User: What is the target?

Expert: It is 2-(5''-triphosphoribosyl)-3'-dephosphocoenzyme-A synthase from Pseudomonadota, possibly just one domain of it. The site is largely helical, mixing hydrophobic patches with charged residues.

User: Here is the target: MNTHRGAIFAFGLLSAAIGRLLARGEPLEQNRICDQVARLSRNIVAHELSAKKAGKLTKSETHFQCYGLSGARGEAESGFRTVRTQALPVFNRVVQEHDDTHLALLQTLLHLMAWNDDTNLVSRGGLEGLYYVQQQAQKLLWQGGVLVEGGIEAMQSLDDELILRNLSPGGSADLLAVTWFLSHFPAGSLYPE

And the starting 91-residue minibinder: DDDDDEEEALFIKVVKAAKEGLKKILKKFADVQELLYFVFTARRNGDDEEEYERYKRRLEEKQKDLFDETLDFGKEVAEIEKEEDEEDDDD

This is the structural model for those sequences.
Amino acid sequence: MNTHRGAIFAFGLLSAAIGRLLARGEPLEQNRICDQVARLSRNIVAHELSAKKAGKLTKSETHFQCYGLSGARGEAESGFRTVRTQALPVFNRVVQEHDDTHLALLQTLLHLMAWNDDTNLVSRGGLEGLYYVQQQAQKLLWQGGVLVEGGIEAMQSLDDELILRNLSPGGSADLLAVTWFLSHFPAGSLYPE
Amino acid sequence: DDDDDEEEALFIKVVKAAKEGLKKILKKFADVQELLYFVFTARRNGDDEEEYERYKRRLEEKQKDLFDETLDFGKEVAEIEKEEDEEDDDD
């Protein structure tokens, strides 16, 4: 089950980034945490390649594991770019406008399903499965997502369709948890270069 | 490959410390994701408003548990990094 590896990767890196910032006496801010995640993810990937003799299955370019790790790896290497540019702005706006954290989580998940290249969907339904979920989520968002009357029911109907198709947006759910976690810290510098 | 014994010892030390913290985080994460799904589906399954609010409160509790555990593991990682830096210098 790829959800365990994605969760370990994301929250392990968040913990390590925080630990490094704490050890250096630096403030815990979204931008600083994410920048450290980017730095640490390169080191962890290099370490896993050194230890892959124990895995042996991934000694060559194994498409399945590389693509799965590349999805979470790509997001981590970018410092959670999808979270920072897509999910956090949506989450914060909905919380501010509706004072409803659960509504914000649902709307943010729709945005992640619409734009995140979720490798769990690819693993289960190929690129066709990924594009189907993205298109359906985008369609719901064009109609207002969960912020309009009937929106939650429409999202539940999509969930039923995903179950029938054996599709699960686990990567997007992982990024939602990351989004919620990061929302507890101030943004920090908006333009770190 | 030739230095597998030294790499294995370091890897085991890191995995042992990371394994305990990551297991706690993984359990908290799984609880959060399960409750998120229950809150998402509660009205559809015929649950009344009281049970919906109960699921929301439990979700918030598990989210806080996940947050706290992630910070605690970060502190543990910080100590591991300090210990490795100091072994070369201070013995």
């Amino acid at each position: 089950m790829n959800t365990h590896r994605g969760a370990i990767f994301a929250f392990g890196l968040l913990s390590a980034a925080i630990g490094r910032l704490l050890a250096r006496g630096e403030p815990l801010e979204q931008n600083r945490i994410c920048d450290q995640v980017a730095r640490l993810s390169r080191n962890i990937v290099a370490h896993e390649l050194s230890a892959k003799k124990a895995g042996k299955l991934t000694k060559s370019e194994t498409h399945f594991q590389c693509y799965g790790l590349s999805g979470a790896r790509g997001e981590a290497e970018s410092g959670f770019r999808t979270v920072r540019t897509q999910a956090l702005p949506v989450f914060n706006r909905v919380v501010q406008e509706h004072d409803d954290t659960h509504l914000a989580l649902l709307q943010t998940l729709l945005h992640l399903m619409a734009w995140n290249d979720d490798t769990n969907l690819v693993s289960r339904g190929g690129l066709e499965g990924l594009y189907y979920v993205q298109q359906q989520a985008q369609k719901l968002l064009w109609q207002g997502g969960v912020l309009v009357e009937g929106g939650i029911e429409a999202m539940q109907s999509l969930d039923d369709e995903l179950i029938l198709r054996n599709l699960s947006p686990g990567g997007s759910a992982d990024l939602l948890a990351v989004t919620w976690f990061l929302s507890h810290f101030p943004a920090g510098s908006l333009y770190p270069e | 490959d030739d230095d597998d014994d030294e790499e294995e010892a370091l890897f085991i030390k890191v995995v042992k410390a990371a394994k305990e913290g990551l297991k706690k985080i993984l359990k908290k994460f799984a609880d959060v994701q399960e409750l998120l799904y229950f809150v998402f589906t509660a009205r559809r399954n015929g649950d009344d408003e009281e049970e919906y609010e109960r699921y929301k409160r439990r979700l918030e509790e598990k989210q806080k548990d996940l947050f706290d555990e992630t910070l605690d593991f970060g502190k543990e990682v910080a100590e591991i990094e300090k210990e490795e830096d100091e072994e070369d210098d201070d013995d």

How are mutations in the binder judged?

Expert: Each round is compared with the parent, the best design so far. All structures and outcomes here are computed, not measured.

User: Round 1 is Phe29His + Gly74Ala, in helices 1 and 2 respectively. What happens?

Expert: The modelled interface improves, and both are kept. His29 gives up phenylalanine's contacts with target Phe11 and Ala177 but hydrogen-bonds to Asp174. Gly74 only grazed the target, whereas alanine's methyl rests on Ser15 and Ile18. Either a polar partner for the aspartate or a filled gap could be responsible.

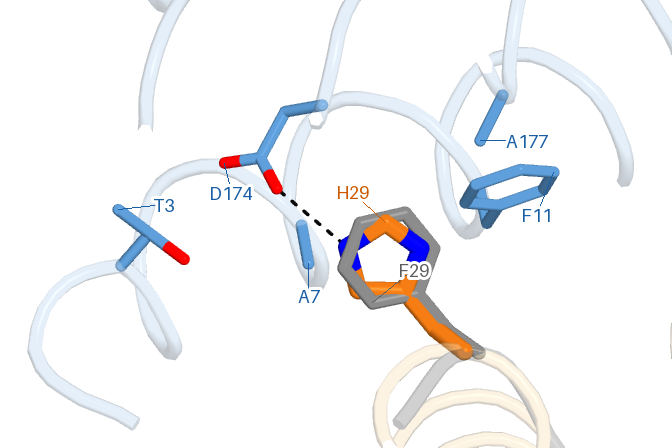
Phe29His near target Ala7, Phe11 and Asp174, with the old side chain gray, the new one orange and target residues blue. Dashes in these pictures mark polar contacts in a single prediction; only those that persist from model to model count as bonds in the text.

User: What about Leu36Phe, in helix 1?

Expert: It is predicted to boost binding and joins the parent. Leucine reached only target Leu105, while the ring also meets His102, Leu106 and Leu176. The larger side chain probably fills this mostly hydrophobic pocket more completely.

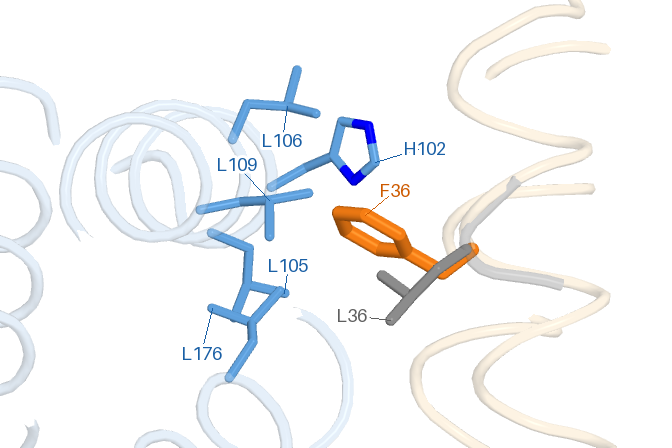
Leu36Phe with target His102, Leu105, Leu106 and Leu176.

User: And Phe40Met, one turn along?

Expert: This is inferior by the score, so Phe40 stays. Phenylalanine lies against target Leu106, Met155, Gln156 and Asp159. Methionine keeps the backbone hydrogen bond to Gln156 but stops packing against that residue, suggesting that a flexible chain covers the patch less well than a flat ring.

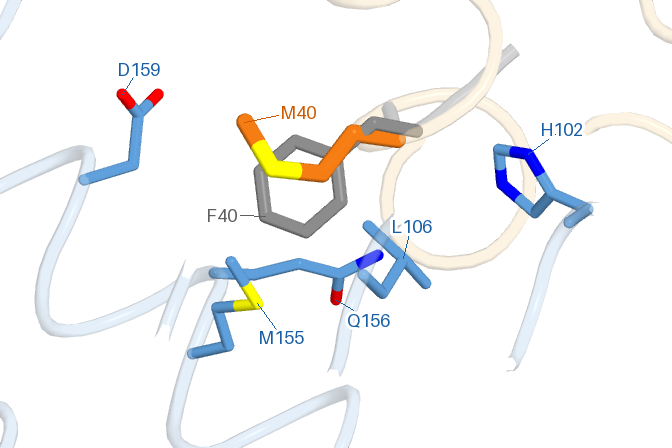
Phe40Met with target Leu106, Met155, Gln156 and Asp159.

User: How does Ala30Tyr + Phe36Val, both in helix 1, fare?

Expert: The modelled interface deteriorates sharply. Tyr30 stacks against and hydrogen-bonds to target His4, which alanine hardly reached, but Val36 has no lasting contact with the pocket the ring occupied. Emptying that pocket is the likely cost, though the mutations are not separated.

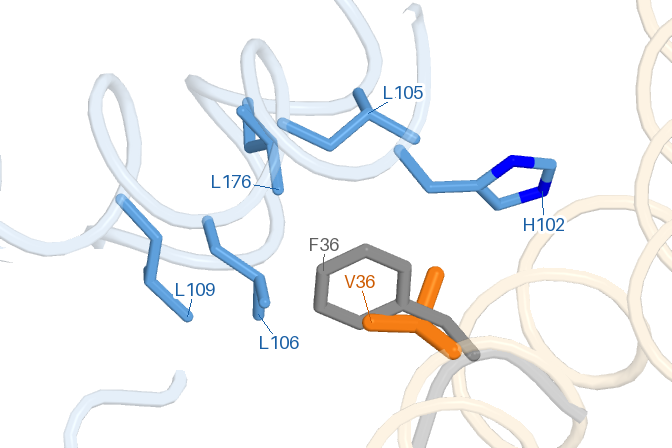
Phe36Val with target His102, Leu105, Leu106 and Leu176.

User: Round 5 is Phe40Asn + Gln63Trp, one in each helix. What is the result?

Expert: The pair is expected to reduce affinity. Trp63 extends glutamine's contact with target Trp180 to Leu105 and Ala177. Small, polar Asn40 loses the ring's packing, retaining only the backbone hydrogen bond to Gln156. That loss plausibly outweighs anything tryptophan adds.

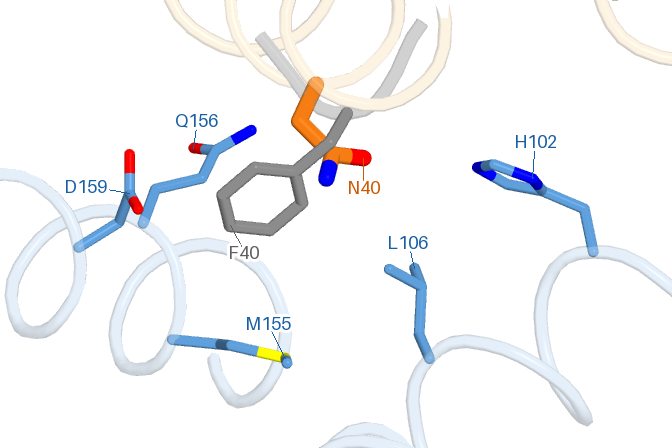
Phe40Asn with target Leu106, Met155, Gln156 and Asp159.

User: What does Phe40Tyr + Leu59Phe do, again across both helices?

Expert: It is predicted to diminish binding. Tyr40 hydrogen-bonds to the target's Met155 backbone but no longer packs against Met155 or Asp159. Phe59 reaches Leu105, where leucine merely brushed His102. Binder His29 and Gln33 also lose contacts with target Asp174, so the added bulk may disturb the fit further away.

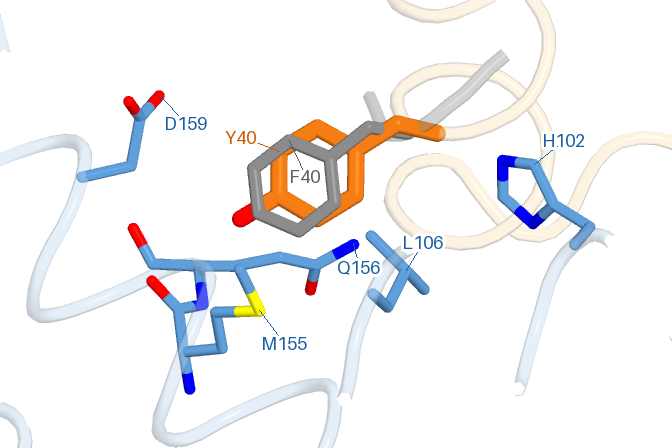
Phe40Tyr with target Leu106, Met155, Gln156 and Asp159.

User: And Lys56Tyr, in helix 2?

Expert: By the score, it is far inferior. Tyrosine settles against target His102, which lysine scarcely touched, while binder Gln33 loses its hydrogen bond to target Asp174. These small changes do not readily explain so large a drop.

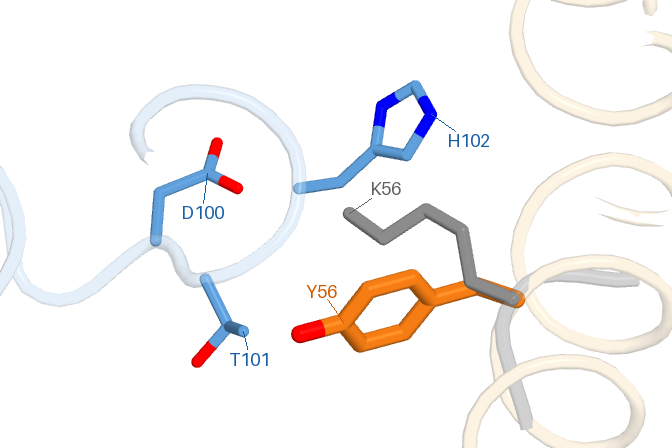
Lys56Tyr with target Asp100, Thr101 and His102.

User: Next is Arg44Thr in helix 1 with helix 2 changed too: Arg44Thr + Gln63Trp.

Expert: The modelled interface deteriorates greatly. Thr44 still touches target Gln156 but, being short and neutral, cannot replace arginine's salt bridge with Asp160. Trp63 spreads from target Trp180 to Ala177, Phe181 and His184, while binder Phe67 loses Trp180 and His29 loses Asp174. Both the missing charge and crowding by tryptophan could contribute.

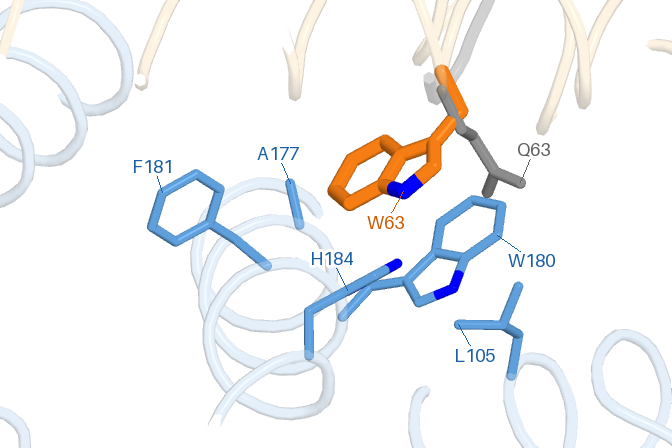
Gln63Trp with target Ala177, Trp180, Phe181 and His184.

User: What about Phe40Tyr + Leu71Phe, in helices 1 and 2?

Expert: Expected affinity is greatly reduced. Tyr40 keeps phenylalanine's packing partners this time and hydrogen-bonds to the target backbone at Met155 and Gln156. Phe71 retains leucine's contact with Ile18 and adds Leu28. The contacts do not account for the result, and touching more of the target evidently guarantees nothing.

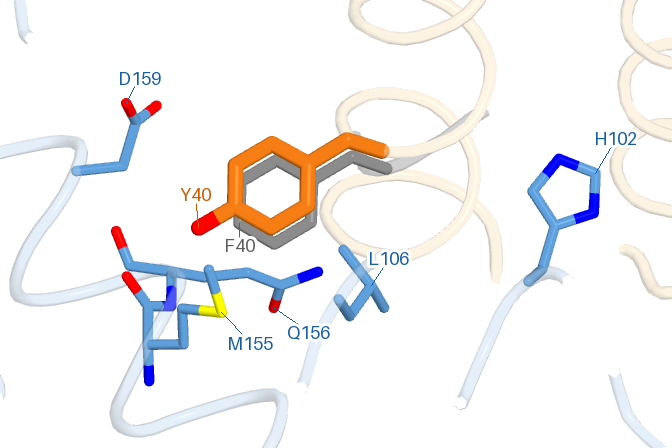
Phe40Tyr with target Leu106, Met155, Gln156 and Asp159.

User: Round 10 is Leu66Phe + Val77Ile, both in helix 2. How does it compare?

Expert: It is superior by the score and becomes the parent. Phe66 keeps leucine's contact with target Phe11 and adds Trp180, placing a ring among aromatics. Ile77 covers Ser15 as well as valine's partners, Ala16 and Gly19. Both modest enlargements plausibly tighten the packing, although binder Ile25 loses target Phe11 and His29 packs less against Asp174.

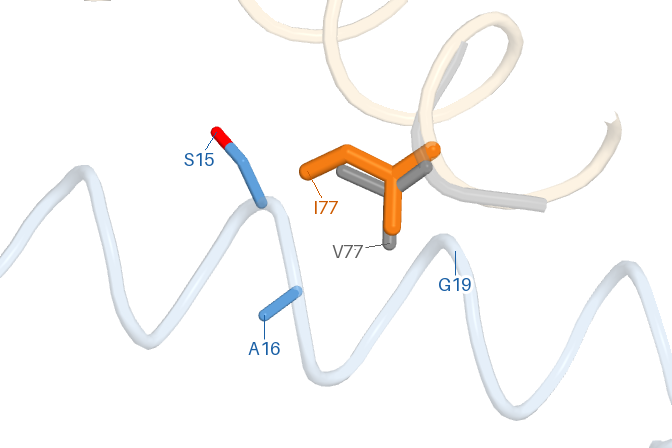
Val77Ile with target Ser15, Ala16 and Gly19.

User: What follows from Gln33Leu, in helix 1?

Expert: It is predicted to diminish binding severely. Glutamine hydrogen-bonded to the backbone of target Ala173, which leucine's side chain cannot do. Leu33 lies against His4 and Ala7 instead, the binder shifts, and its Phe36 loses target His102 and Leu106. Glutamine may therefore help hold the helix in position.

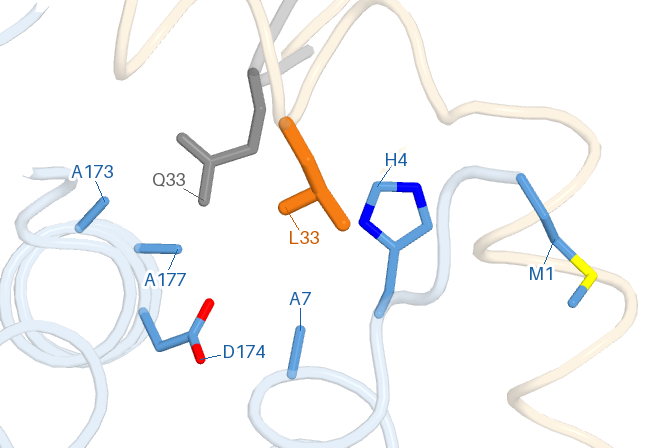
Gln33Leu with target His4, Ala7, Ala173 and Asp174.

User: And Phe11Ile + Ala30Leu, both in the binder's first helix?

Expert: The modelled interface deteriorates. Binder residue 11 trades target Leu13 and Ile44 for Leu40, and residue 30 goes from grazing His4 to a backbone hydrogen bond with it. The binder moves, separating its Gln33 from target Ala173 and its Phe36 from His102. That displacement may be the cost, but either mutation could cause it.

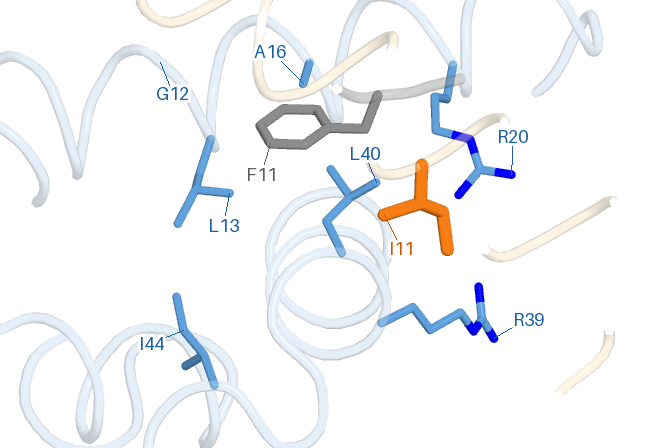
Phe11Ile with target Leu13, Leu40 and Ile44.

User: How does Phe40Met behave in the current parent?

Expert: Again it is expected to reduce affinity. Methionine keeps the backbone hydrogen bond to target Gln156 but packs only against Leu106, and binder Gln33 loses its bond to Ala173. This supports the idea that the ring's broad coverage matters.

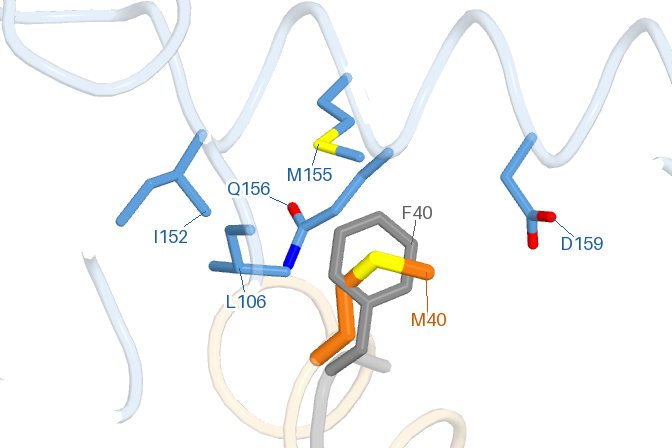
Phe40Met with target Leu106, Met155, Gln156 and Asp159.

User: Round 14 is Ala30Ser + Ala74Glu, one per helix. What happens?

Expert: The pair is far inferior by the score. No reliable binding arrangement emerges, so the new contacts are unknown. In the parent, Ala30 hardly meets target His4, while Ala74 sits against Ser15 and Ile18. A long, charged glutamate in that close space is the likelier problem.

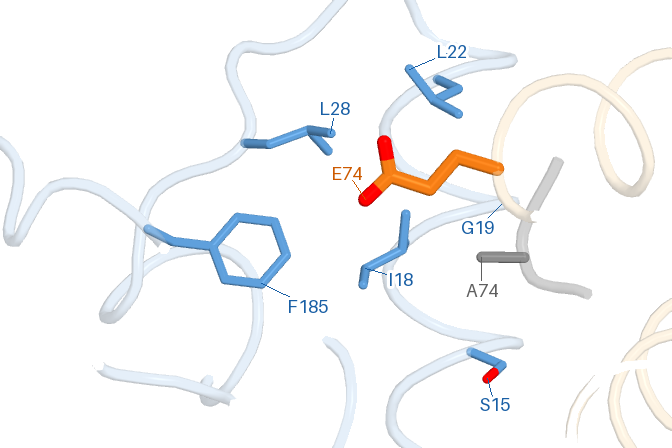
Ala74Glu with target Ser15, Ile18 and Gly19.

User: What about Gln33Phe + Phe40Asn, in helix 1?

Expert: This is predicted to diminish binding greatly. Phe33 exchanges the hydrogen bond to target Ala173 for packing against His4, Ala7, Phe11 and Ala177. Asn40 leaves most of the ring's patch bare, just brushing Leu106. As with Leu33, the binder shifts and its Phe36 loses target His102 and Leu106, though both mutations may contribute here.

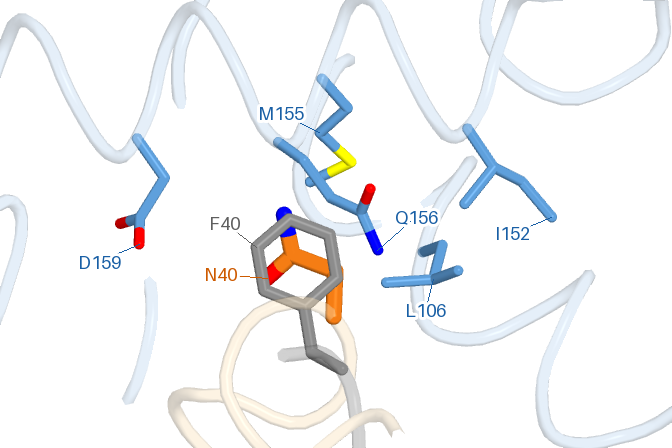
Phe40Asn with target Leu106, Met155, Gln156 and Asp159.

User: And Phe11Tyr, in the binder's first helix?

Expert: The score is essentially unchanged, and the parent stays. Tyrosine keeps target Ile44 but loses Leu13, so the hydroxyl seems tolerated without helping. Binder Gln33 also loses its bond to target Ala173, a sign that this bond alone may not explain glutamine's value.

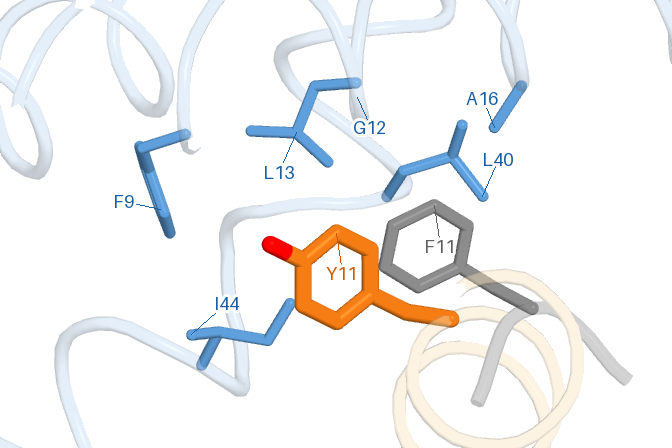
Phe11Tyr with target Leu13, Leu40 and Ile44.

User: How does Ala74Glu + Ala78Ser, in helix 2, turn out?

Expert: The modelled interface deteriorates drastically. The alanines lay against target Ser15 and Ile18, and Gly19 and Ala23, respectively, but the variant cannot be placed with confidence. Glu74 is common to both rounds with this result, which points to its size and charge, although it never appears alone.

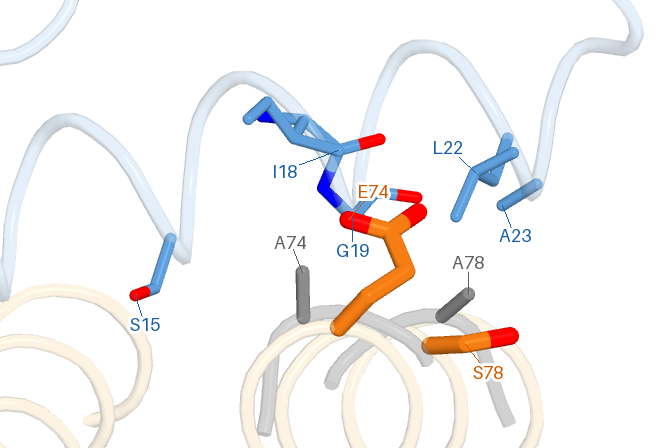
Ala74Glu + Ala78Ser, with the variant laid onto the parent's pose, near target Ser15, Ile18, Gly19 and Ala23.

User: What does Val15Leu do in helix 1?

Expert: Predicted binding stays about the same, and it is not kept. Neither valine nor leucine makes lasting contact with the target, so the extra carbon presumably has nothing to engage.

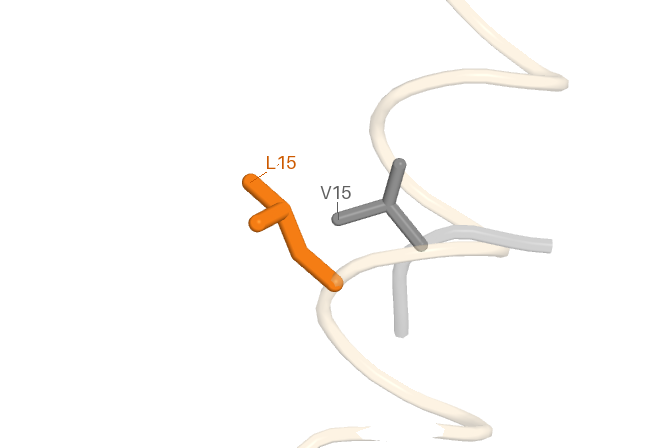
Val15Leu, with no target residue close enough to be drawn.

User: Which design is best overall?

Expert: The one from round 10, carrying Phe29His + Leu36Phe + Leu66Phe + Gly74Ala + Val77Ile. It is far superior to the start by the score, and its interface is predicted with confidence.

Its sequence is: DDDDDEEEALFIKVVKAAKEGLKKILKKHADVQELFYFVFTARRNGDDEEEYERYKRRLEEKQKDFFDETLDFAKEIAEIEKEEDEEDDDD

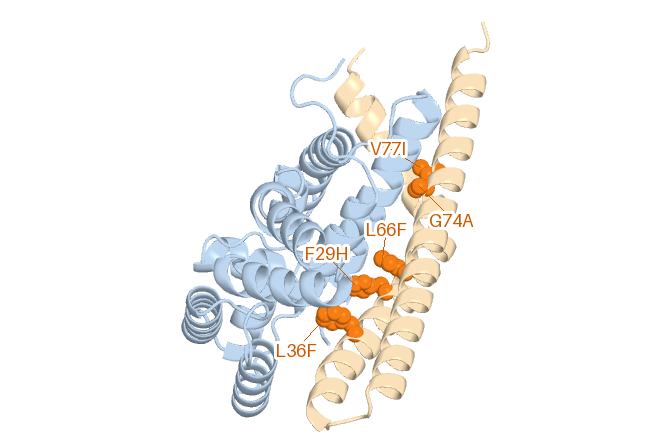
The final complex, with the target pale blue, the binder pale orange and side chains that differ from the start as orange spheres.

User: So what does this target want from a binder?

Expert: On binder helix 1, the predictions favor phenylalanine at 36, in the pocket of target His102, Leu105, Leu106 and Leu176, and at 40, across Leu106, Met155, Gln156 and Asp159. Polar partners flank these rings: binder His29, Gln33, Tyr37 and Arg44 meet target Asp174, the Ala173 backbone, Asp159 and Asp160, respectively.

On helix 2, they favor Phe66 and Phe67 against the aromatic patch around target Trp180, and compact nonpolar Ala74, Ile77 and Ala78 along the target helix from Ser15 to Ala23, with binder Glu81 pairing with target Arg20. Only Phe36 earned its gain alone, as the other kept mutations came in pairs.

The predictions argue against replacing Phe40, making position 33 hydrophobic or putting tyrosine at 56. Less certainly, since these came with other mutations, they disfavor valine at 36, threonine at 44, tryptophan at 63 and glutamate at 74. Extra bulk appears useful where it fills a gap while leaving the rest of the binder seated.